The target is YhbY, an RNA-binding protein involved in ribosome assembly, from a gammaproteobacterium. Its site is a glutamate-rich helix and the neighboring strand and loops.

Target sequence: MHLTGKQKRSLRGMAHDKKPVVSIGSQGLSESVLSEIEIALEHHELIKIKLPAGNKEERSEMLTKACSETLSEPIQLIGRVGVLFRKAKKSKIEFA

Starting binder, a 70-residue minibinder: MSEEDERIMKEALEELREMVRRGASPEEIRRRYDEKGAEFWEILRASREGDNPTALGYLFQIADLMADLQ

The two are predicted to dock like this:
Amino acid sequence: MHLTGKQKRSLRGMAHDKKPVVSIGSQGLSESVLSEIEIALEHHELIKIKLPAGNKEERSEMLTKACSETLSEPIQLIGRVGVLFRKAKKSKIEFA
Amino acid sequence: MSEEDERIMKEALEELREMVRRGASPEEIRRRYDEKGAEFWEILRASREGDNPTALGYLFQIADLMADLQ
Repeated sequence: MHLTGKQKRSLRGMAHDKKPVVSIGSQGLSESVLSEIEIALEHHELIKIKLPAGNKEERSEMLTKACSETLSEPIQLIGRVGVLFRKAKKSKIEFA
Repeated sequence: MSEEDERIMKEALEELREMVRRGASPEEIRRRYDEKGAEFWEILRASREGDNPTALGYLFQIADLMADLQ
């Protein structure tokens, strides 16, 4: 349910070599973008998304909103790249 | 019900693939995807409840196609 710091560190390691699968454009979190994130989370559980241009606060708020709308966990934000995690119905990622 | 979802996803996947083959711009392909977006979401939700791996398979291939446009 809640992710521990160790679990978040593990997820950050797993995400390191992944590339973003969804880009949020100037329109923000449209229904289309949110559905794309939902599909990607169900497909991969751990995904990277590209955030729109903006200052650090704006990017952080966008990531927080995306996670709130998709009931996912924010794992990392570096530059314009946010890492999201949500277990799919048929779970793929296991923790020790 | 699940056969209809499978057909919808298969047809959508083939349409988007054809657009790639004919050299449609990424912007044109994104626009077509966006027109179908609500339907994709509804099928995702229904397929999660009904465990329709075939429809999900097509949808995931669409997602992979879109990710490659970036």

The binder's second helix runs along the target from S32 to E42. Its third helix and tail reach target I39, H43 and V21 to S23. All structures here are computed, and every verdict on binding is a prediction from a modeled interface, not a measurement.

## Candidate 1: Y33H/L44G

Binder Y33 grazes target S32, E36 and I39, while L44 rests against target E38, I39 and E42. The pair scores far below the starting design, which remains the running best. No reliable pose emerges. Glycine removes a nonpolar contact and can loosen a helix, though Y33H may share the blame.

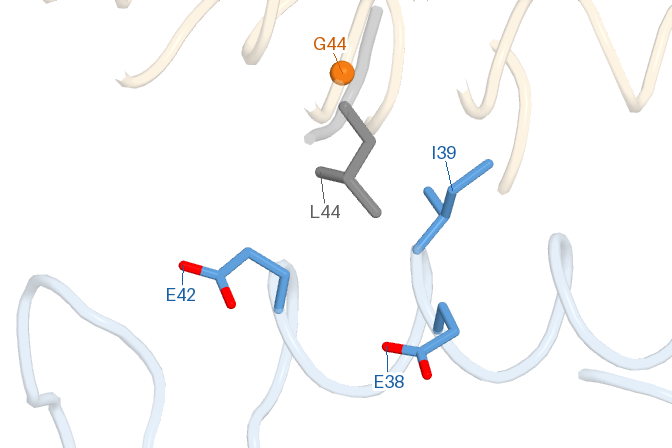
L44G on the earlier pose near target E38, I39 and E42, with the old side chain gray, the new orange and target residues blue. Only one of the repeated predictions is pictured each time, with dashes for its possible hydrogen bonds; the discussion ignores those that don't recur across predictions.

## Candidate 2: R48F

Binder R48 forms a salt bridge with target E42 and a backbone hydrogen bond with K89, close to the like-charged R86. The change is predicted to be very damaging and is dropped. The model cannot place the binder confidently, plausibly because phenylalanine has no charge to pair with E42.

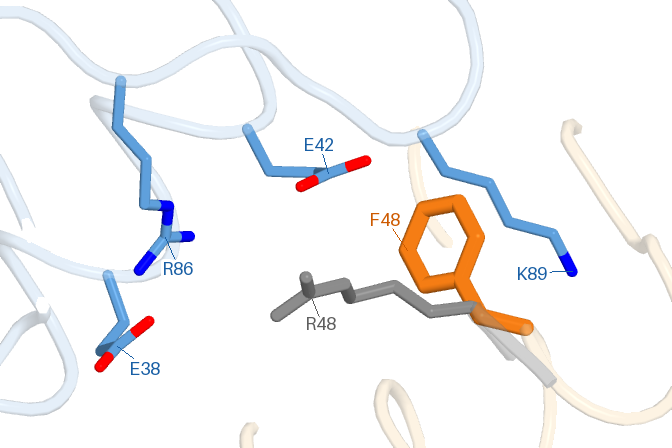
R48F on the earlier pose, near target E38, E42, R86 and K89.

## Candidate 3: R30Q

Binder R30 makes a salt bridge with target E36. Glutamine comes out far behind in the prediction, so arginine stays. The pose becomes uncertain, suggesting that a shorter, neutral side chain cannot replace this charge pair.

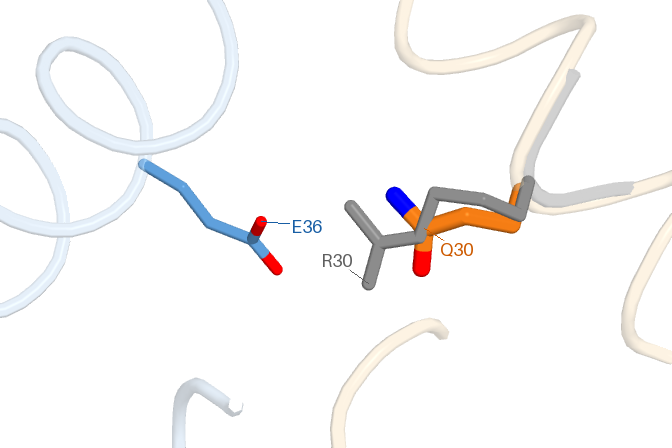
R30Q on the earlier pose, beside target E36.

## Candidate 4: F60N

Binder F60 lies against target I39, E42 and H43. The candidate scores far below the running best and is set aside. It has no dependable pose, and the small, polar asparagine probably leaves this patch poorly covered.

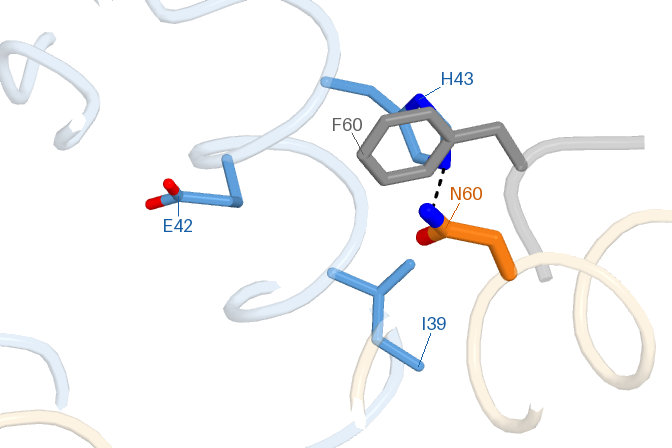
F60N with target I39, E42 and H43.

## Candidate 5: D34S

Binder D34 hydrogen-bonds to target S32. Serine is predicted to be very harmful and is not kept. Again the placement is unresolved. Serine can form hydrogen bonds, but may lack the reach or charge this one needs.

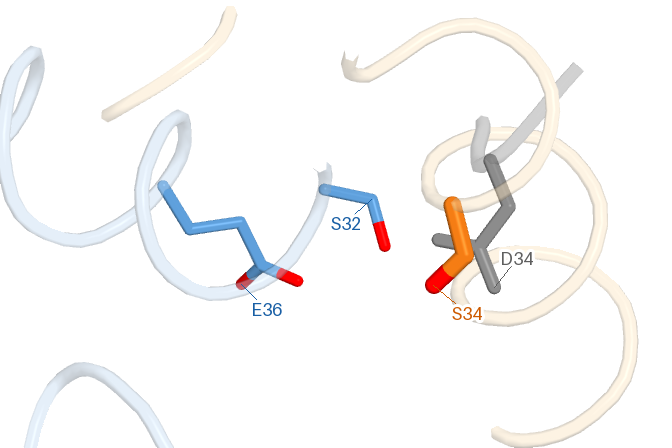
D34S with target S32 and E36.

## Candidate 6: M9I

Binder M9, in the first helix, has no lasting contact with the target. Isoleucine comes out ahead in the prediction and joins the running best. It makes no steady contact either, but binder Y33 gains a hydrogen bond to target S35. Any benefit is presumably indirect, perhaps through the binder's own packing.

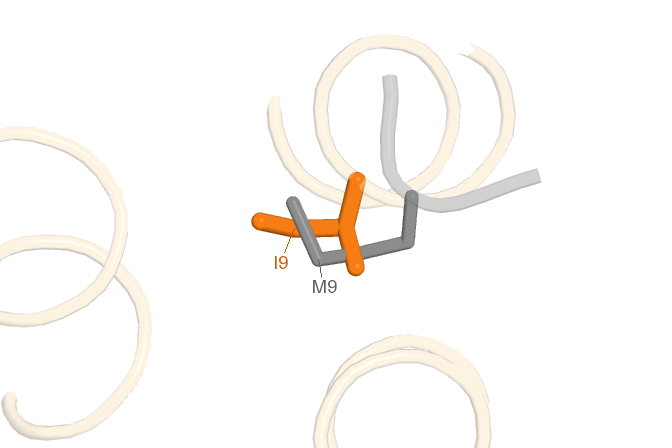
M9I, with no target residue near enough to draw.

## Candidate 7: D34Y/R48D

Binder D34 touches and hydrogen-bonds to target S32, and R48 pairs with target E42. Together the changes score far below the running best and are discarded. No trustworthy pose results. Aspartate would likely repel E42, and tyrosine may crowd S32, but their effects cannot be separated.

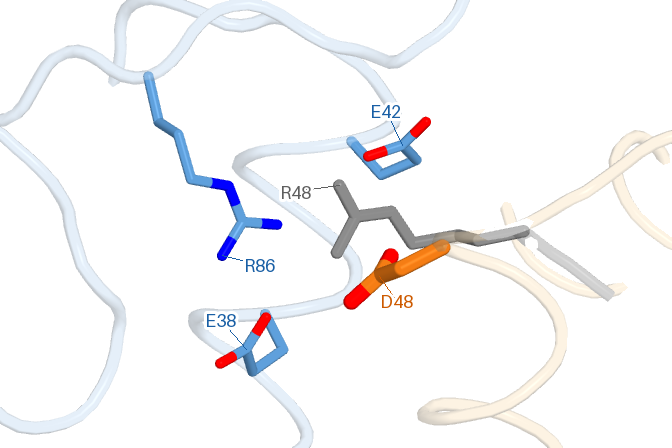
R48D on the earlier pose, near target E38, E42 and R86.

## Candidate 8: L44F

Binder L44 now leans on target E38 and I39. Phenylalanine is predicted to be strongly advantageous and is carried forward. Its ring also reaches target E42, and probably fits well over I39 and the nonpolar stems of the glutamates. The gain comes despite the loss of binder Y33's bond to target S35 and binder L59's contact with target I39.

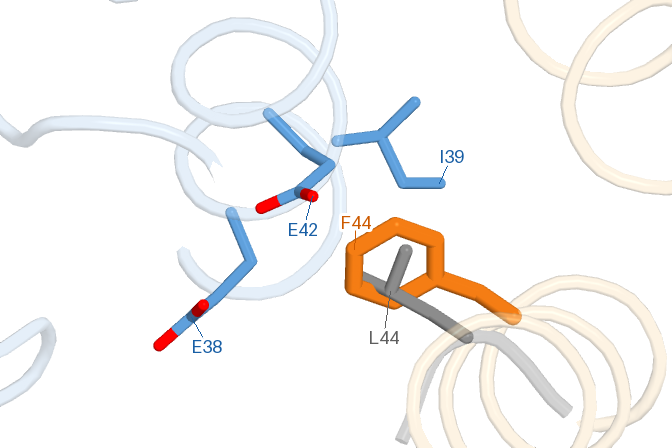
L44F with target E38, I39 and E42.

## Candidate 9: A63L

Binder A63 only brushes target I39. Leucine scores far below the running best, so alanine stays. The new side chain does settle against I39, and the contacts alone do not explain the loss. There may be too little room for it.

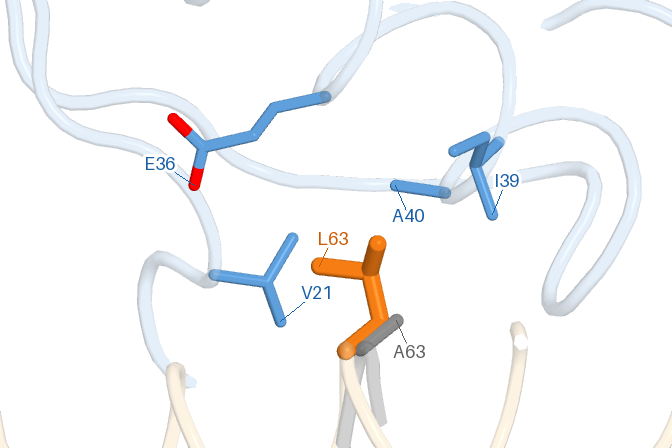
A63L with target V21, E36, I39 and A40.

## Candidate 10: D64E

Binder D64 hydrogen-bonds to target H43. The change is predicted to be harmful and is dropped. Glutamate keeps the bond and adds packing against H43, so no lost contact accounts for this. Its longer, more flexible side chain may cost more to hold in place.

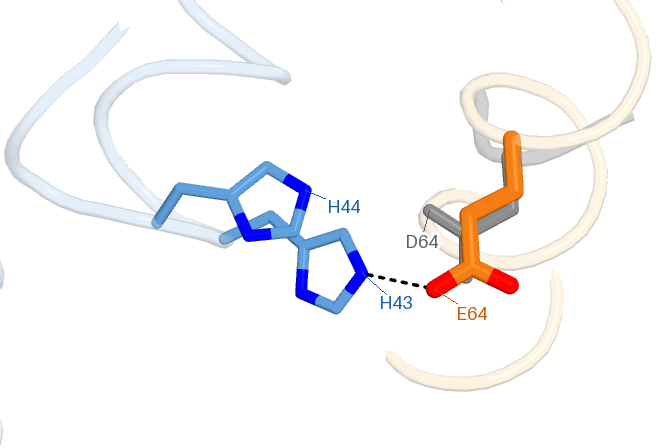
D64E with target H43 and H44.

## Candidate 11: F44Y/R48Q

Binder F44 covers target E38, I39 and E42, and R48 bridges to target E42. This candidate comes out far behind in the prediction and is not kept. The binder shifts: Y44 trades target E42 for S35, Q48 has no steady partner, and binder R30 loses its bridge to target E36. The missing positive charge is a likely cause, though the added hydroxyl could contribute.

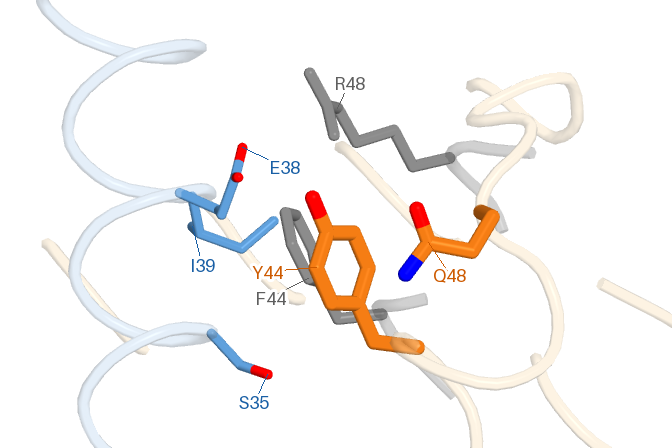
F44Y/R48Q near target S35, E38 and I39, with the old binder overlaid on the new pose.

## Candidate 12: Y33L/F44W

Binder Y33 sits against target E36, and F44 against target E38, I39 and E42. The pair is predicted to be very damaging, leaving the running best unchanged. Both replacements keep those partners, but binder R48 switches its salt bridge from target E42 to E38. The larger ring may displace it, although neither change is tested alone.

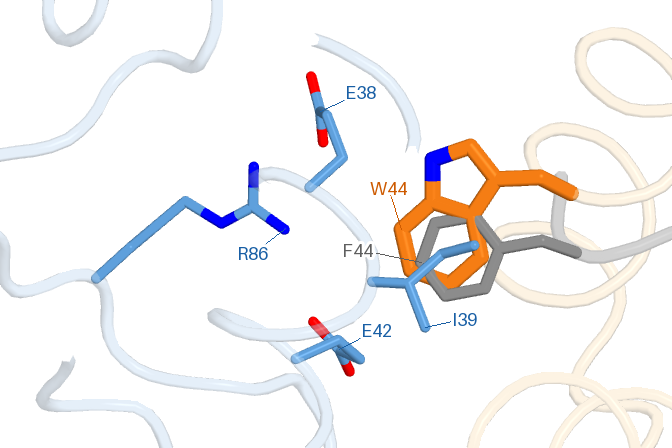
F44W with target E38, I39, E42 and R86.

## Candidate 13: F44R/A63V

Binder F44 spans target E38, I39 and E42, while A63 lightly touches I39. The combination scores far below the running best and is discarded. In a shifted pose, R44 touches only target I39, forming no salt bridge with the glutamates, and V63 meets target I39 and A40. Losing the ring, adding bulk at 63, or both could be responsible.

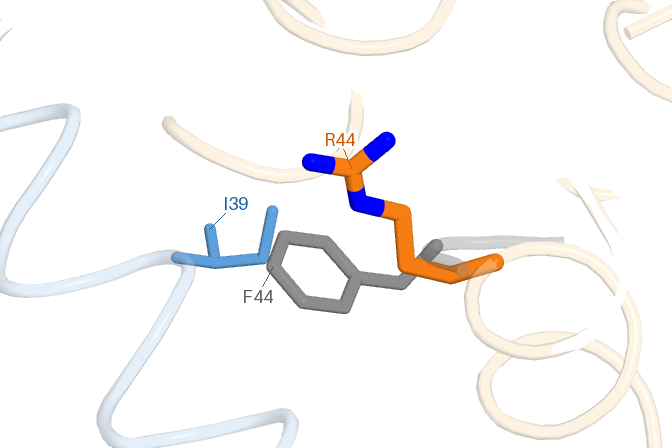
F44R near target I39, with the old binder overlaid on the new pose.

## Candidate 14: M1S/W41L

Binder M1 has no steady target contact, and W41 rests on target S35 and E38. The pair is predicted to be helpful, and both changes enter the running best. L41 keeps those partners and adds target E31 and L34, while binder Y33 regains its bond to target S35. The smaller leucine may let the helices nestle closer. S1 still makes no steady contact, but its contribution is not isolated.

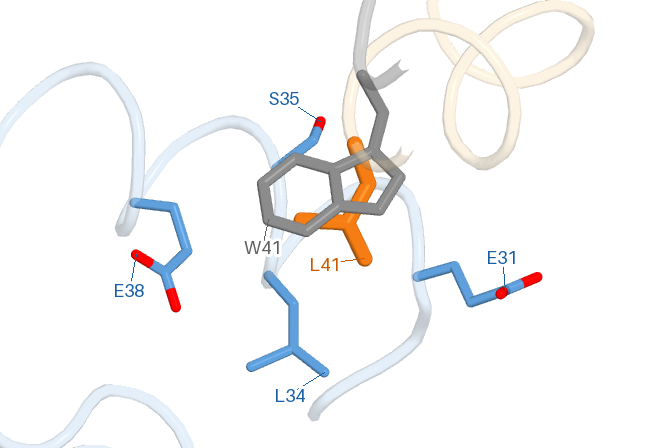
W41L with target E31, L34, S35 and E38.

## Candidate 15: A38E/Q70M

Binder A38 touches target E31, while Q70 lies on target V21 and V22 and hydrogen-bonds to S23. The candidate scores about level with the running best and is not adopted. Binder E38 brings a like charge near target E31. M70 gives up the hydrogen bond but spreads to target P20 and K50. The effects may cancel, or both may be small.

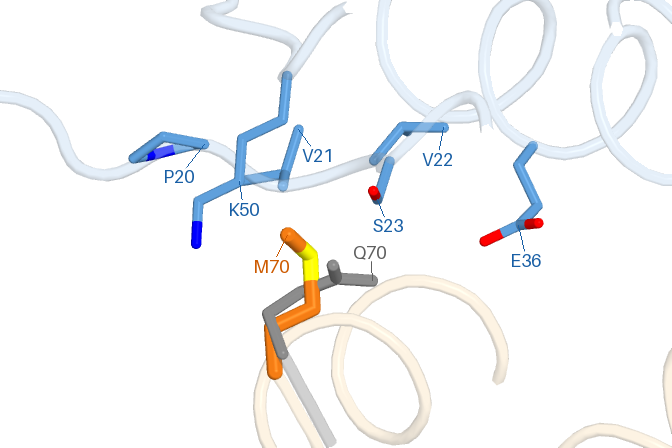
Q70M with target P20, V21, V22, S23, E36 and K50.

## Candidate 16: D34A/G37L

Binder D34 bonds to target S32, and G37 skims target E31, S32 and S35. In the prediction this pair falls far behind, and it is dropped. A34 loses hold of the target, L37 presses on target S32, and binder Y33 loses target S32 and S35. The missing bond and a leucine wedged between the helices are both plausible causes.

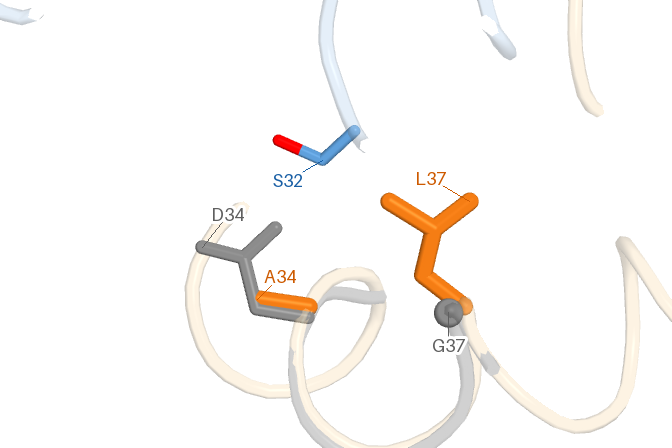
D34A/G37L near target S32, with the old binder overlaid on the new pose.

## Candidate 17: R48K

Binder R48 lies against target E42 and K89 and forms a salt bridge with E42. Lysine is predicted to be tolerated, with no clear gain, so arginine stays. K48 preserves the bridge and hydrogen-bonds to the backbone of target K89. Given the earlier replacements here, a long, positive side chain seems to be what matters.

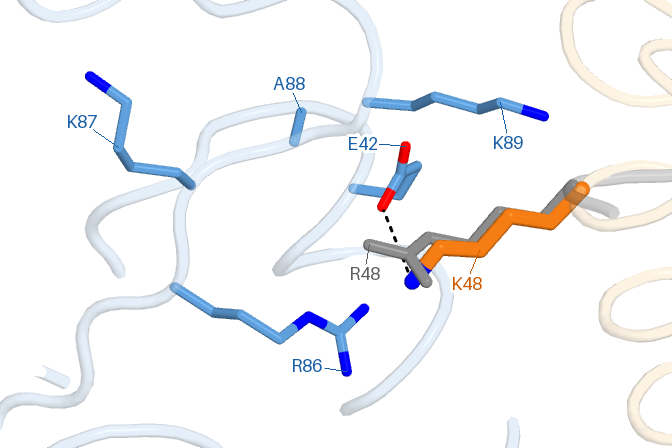
R48K with target E42 and R86 through K89.

## Candidate 18: F60L

Binder F60 contacts target I39, E42 and H43. Leucine scores far below the running best and is set aside. It retains only H43, while binder D64 loses its bond to target H43 and binder A67 leaves target V21. Together with F60N, this suggests that the position needs the ring's breadth as well as nonpolar character.

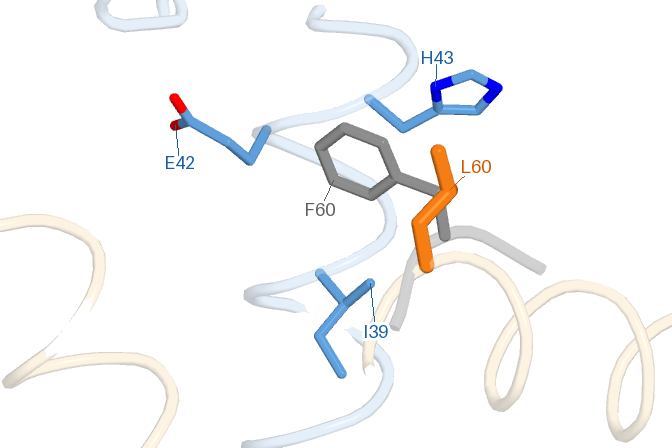
F60L with target I39, E42 and H43.

## Candidate 19: G37H

Binder G37 sits in glancing contact with target E31, S32 and S35. Histidine is predicted to be very harmful and is not kept. The pose moves, H37 finds no steady partner, and binder Y33 loses its bond to target S35. The helices probably pass too closely here for a bulky side chain.

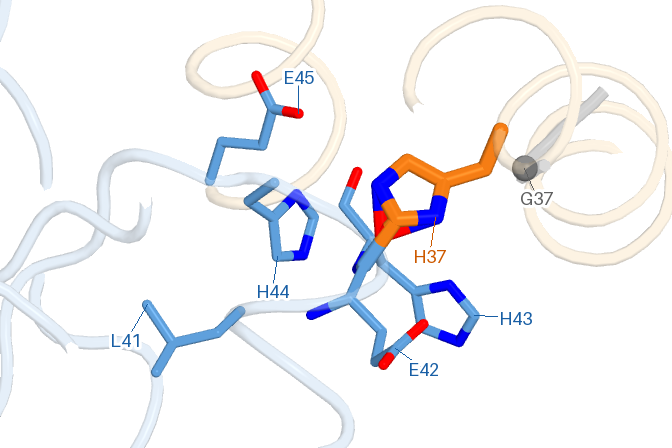
G37H near target L41 through E45, with the old binder overlaid on the new pose.

## What the target wants

The best design overall is candidate 14, carrying M1S/M9I/W41L/L44F. It scores far above the start, and its predicted interface is confident.

Final sequence: SSEEDERIIKEALEELREMVRRGASPEEIRRRYDEKGAEFLEIFRASREGDNPTALGYLFQIADLMADLQ

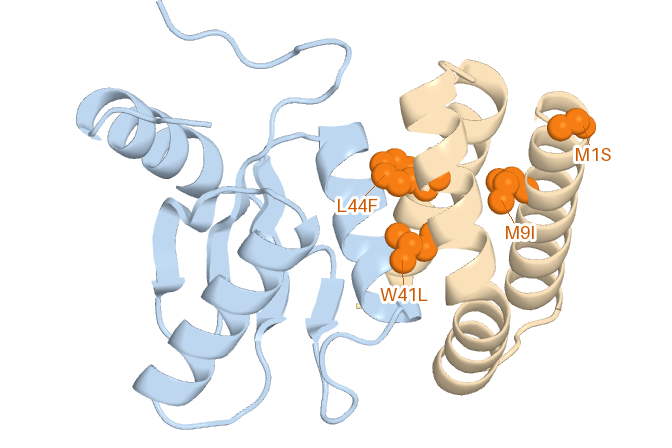
The final complex, with the target pale blue, the binder pale orange and side chains that differ from the start as orange spheres.

The predictions favor a nonpolar center, with phenylalanine at binder 44 and 60 covering target I39 and its neighbors. Leucine at binder 41 appears to suit target E31, L34, S35 and E38, though it arrives alongside M1S. Away from the interface, isoleucine is preferred to methionine at binder 9.

Around that center, they favor well-matched polar partners: arginine at binder 30 for target E36, arginine or lysine at 48 for target E42, and aspartate at 34 and 64 for target S32 and H43. In the final model, binder Y33 also bonds to target S35 and binder R45 pairs with target E38.

The predictions argue against removing the positive charge at binder 30 or 48, shrinking F60, or adding bulk at G37 or A63. Tyrosine, tryptophan and arginine at binder 44 also fare poorly, though each comes with a second change. Extra contacts alone, as A63L and D64E show, do not ensure better predicted binding.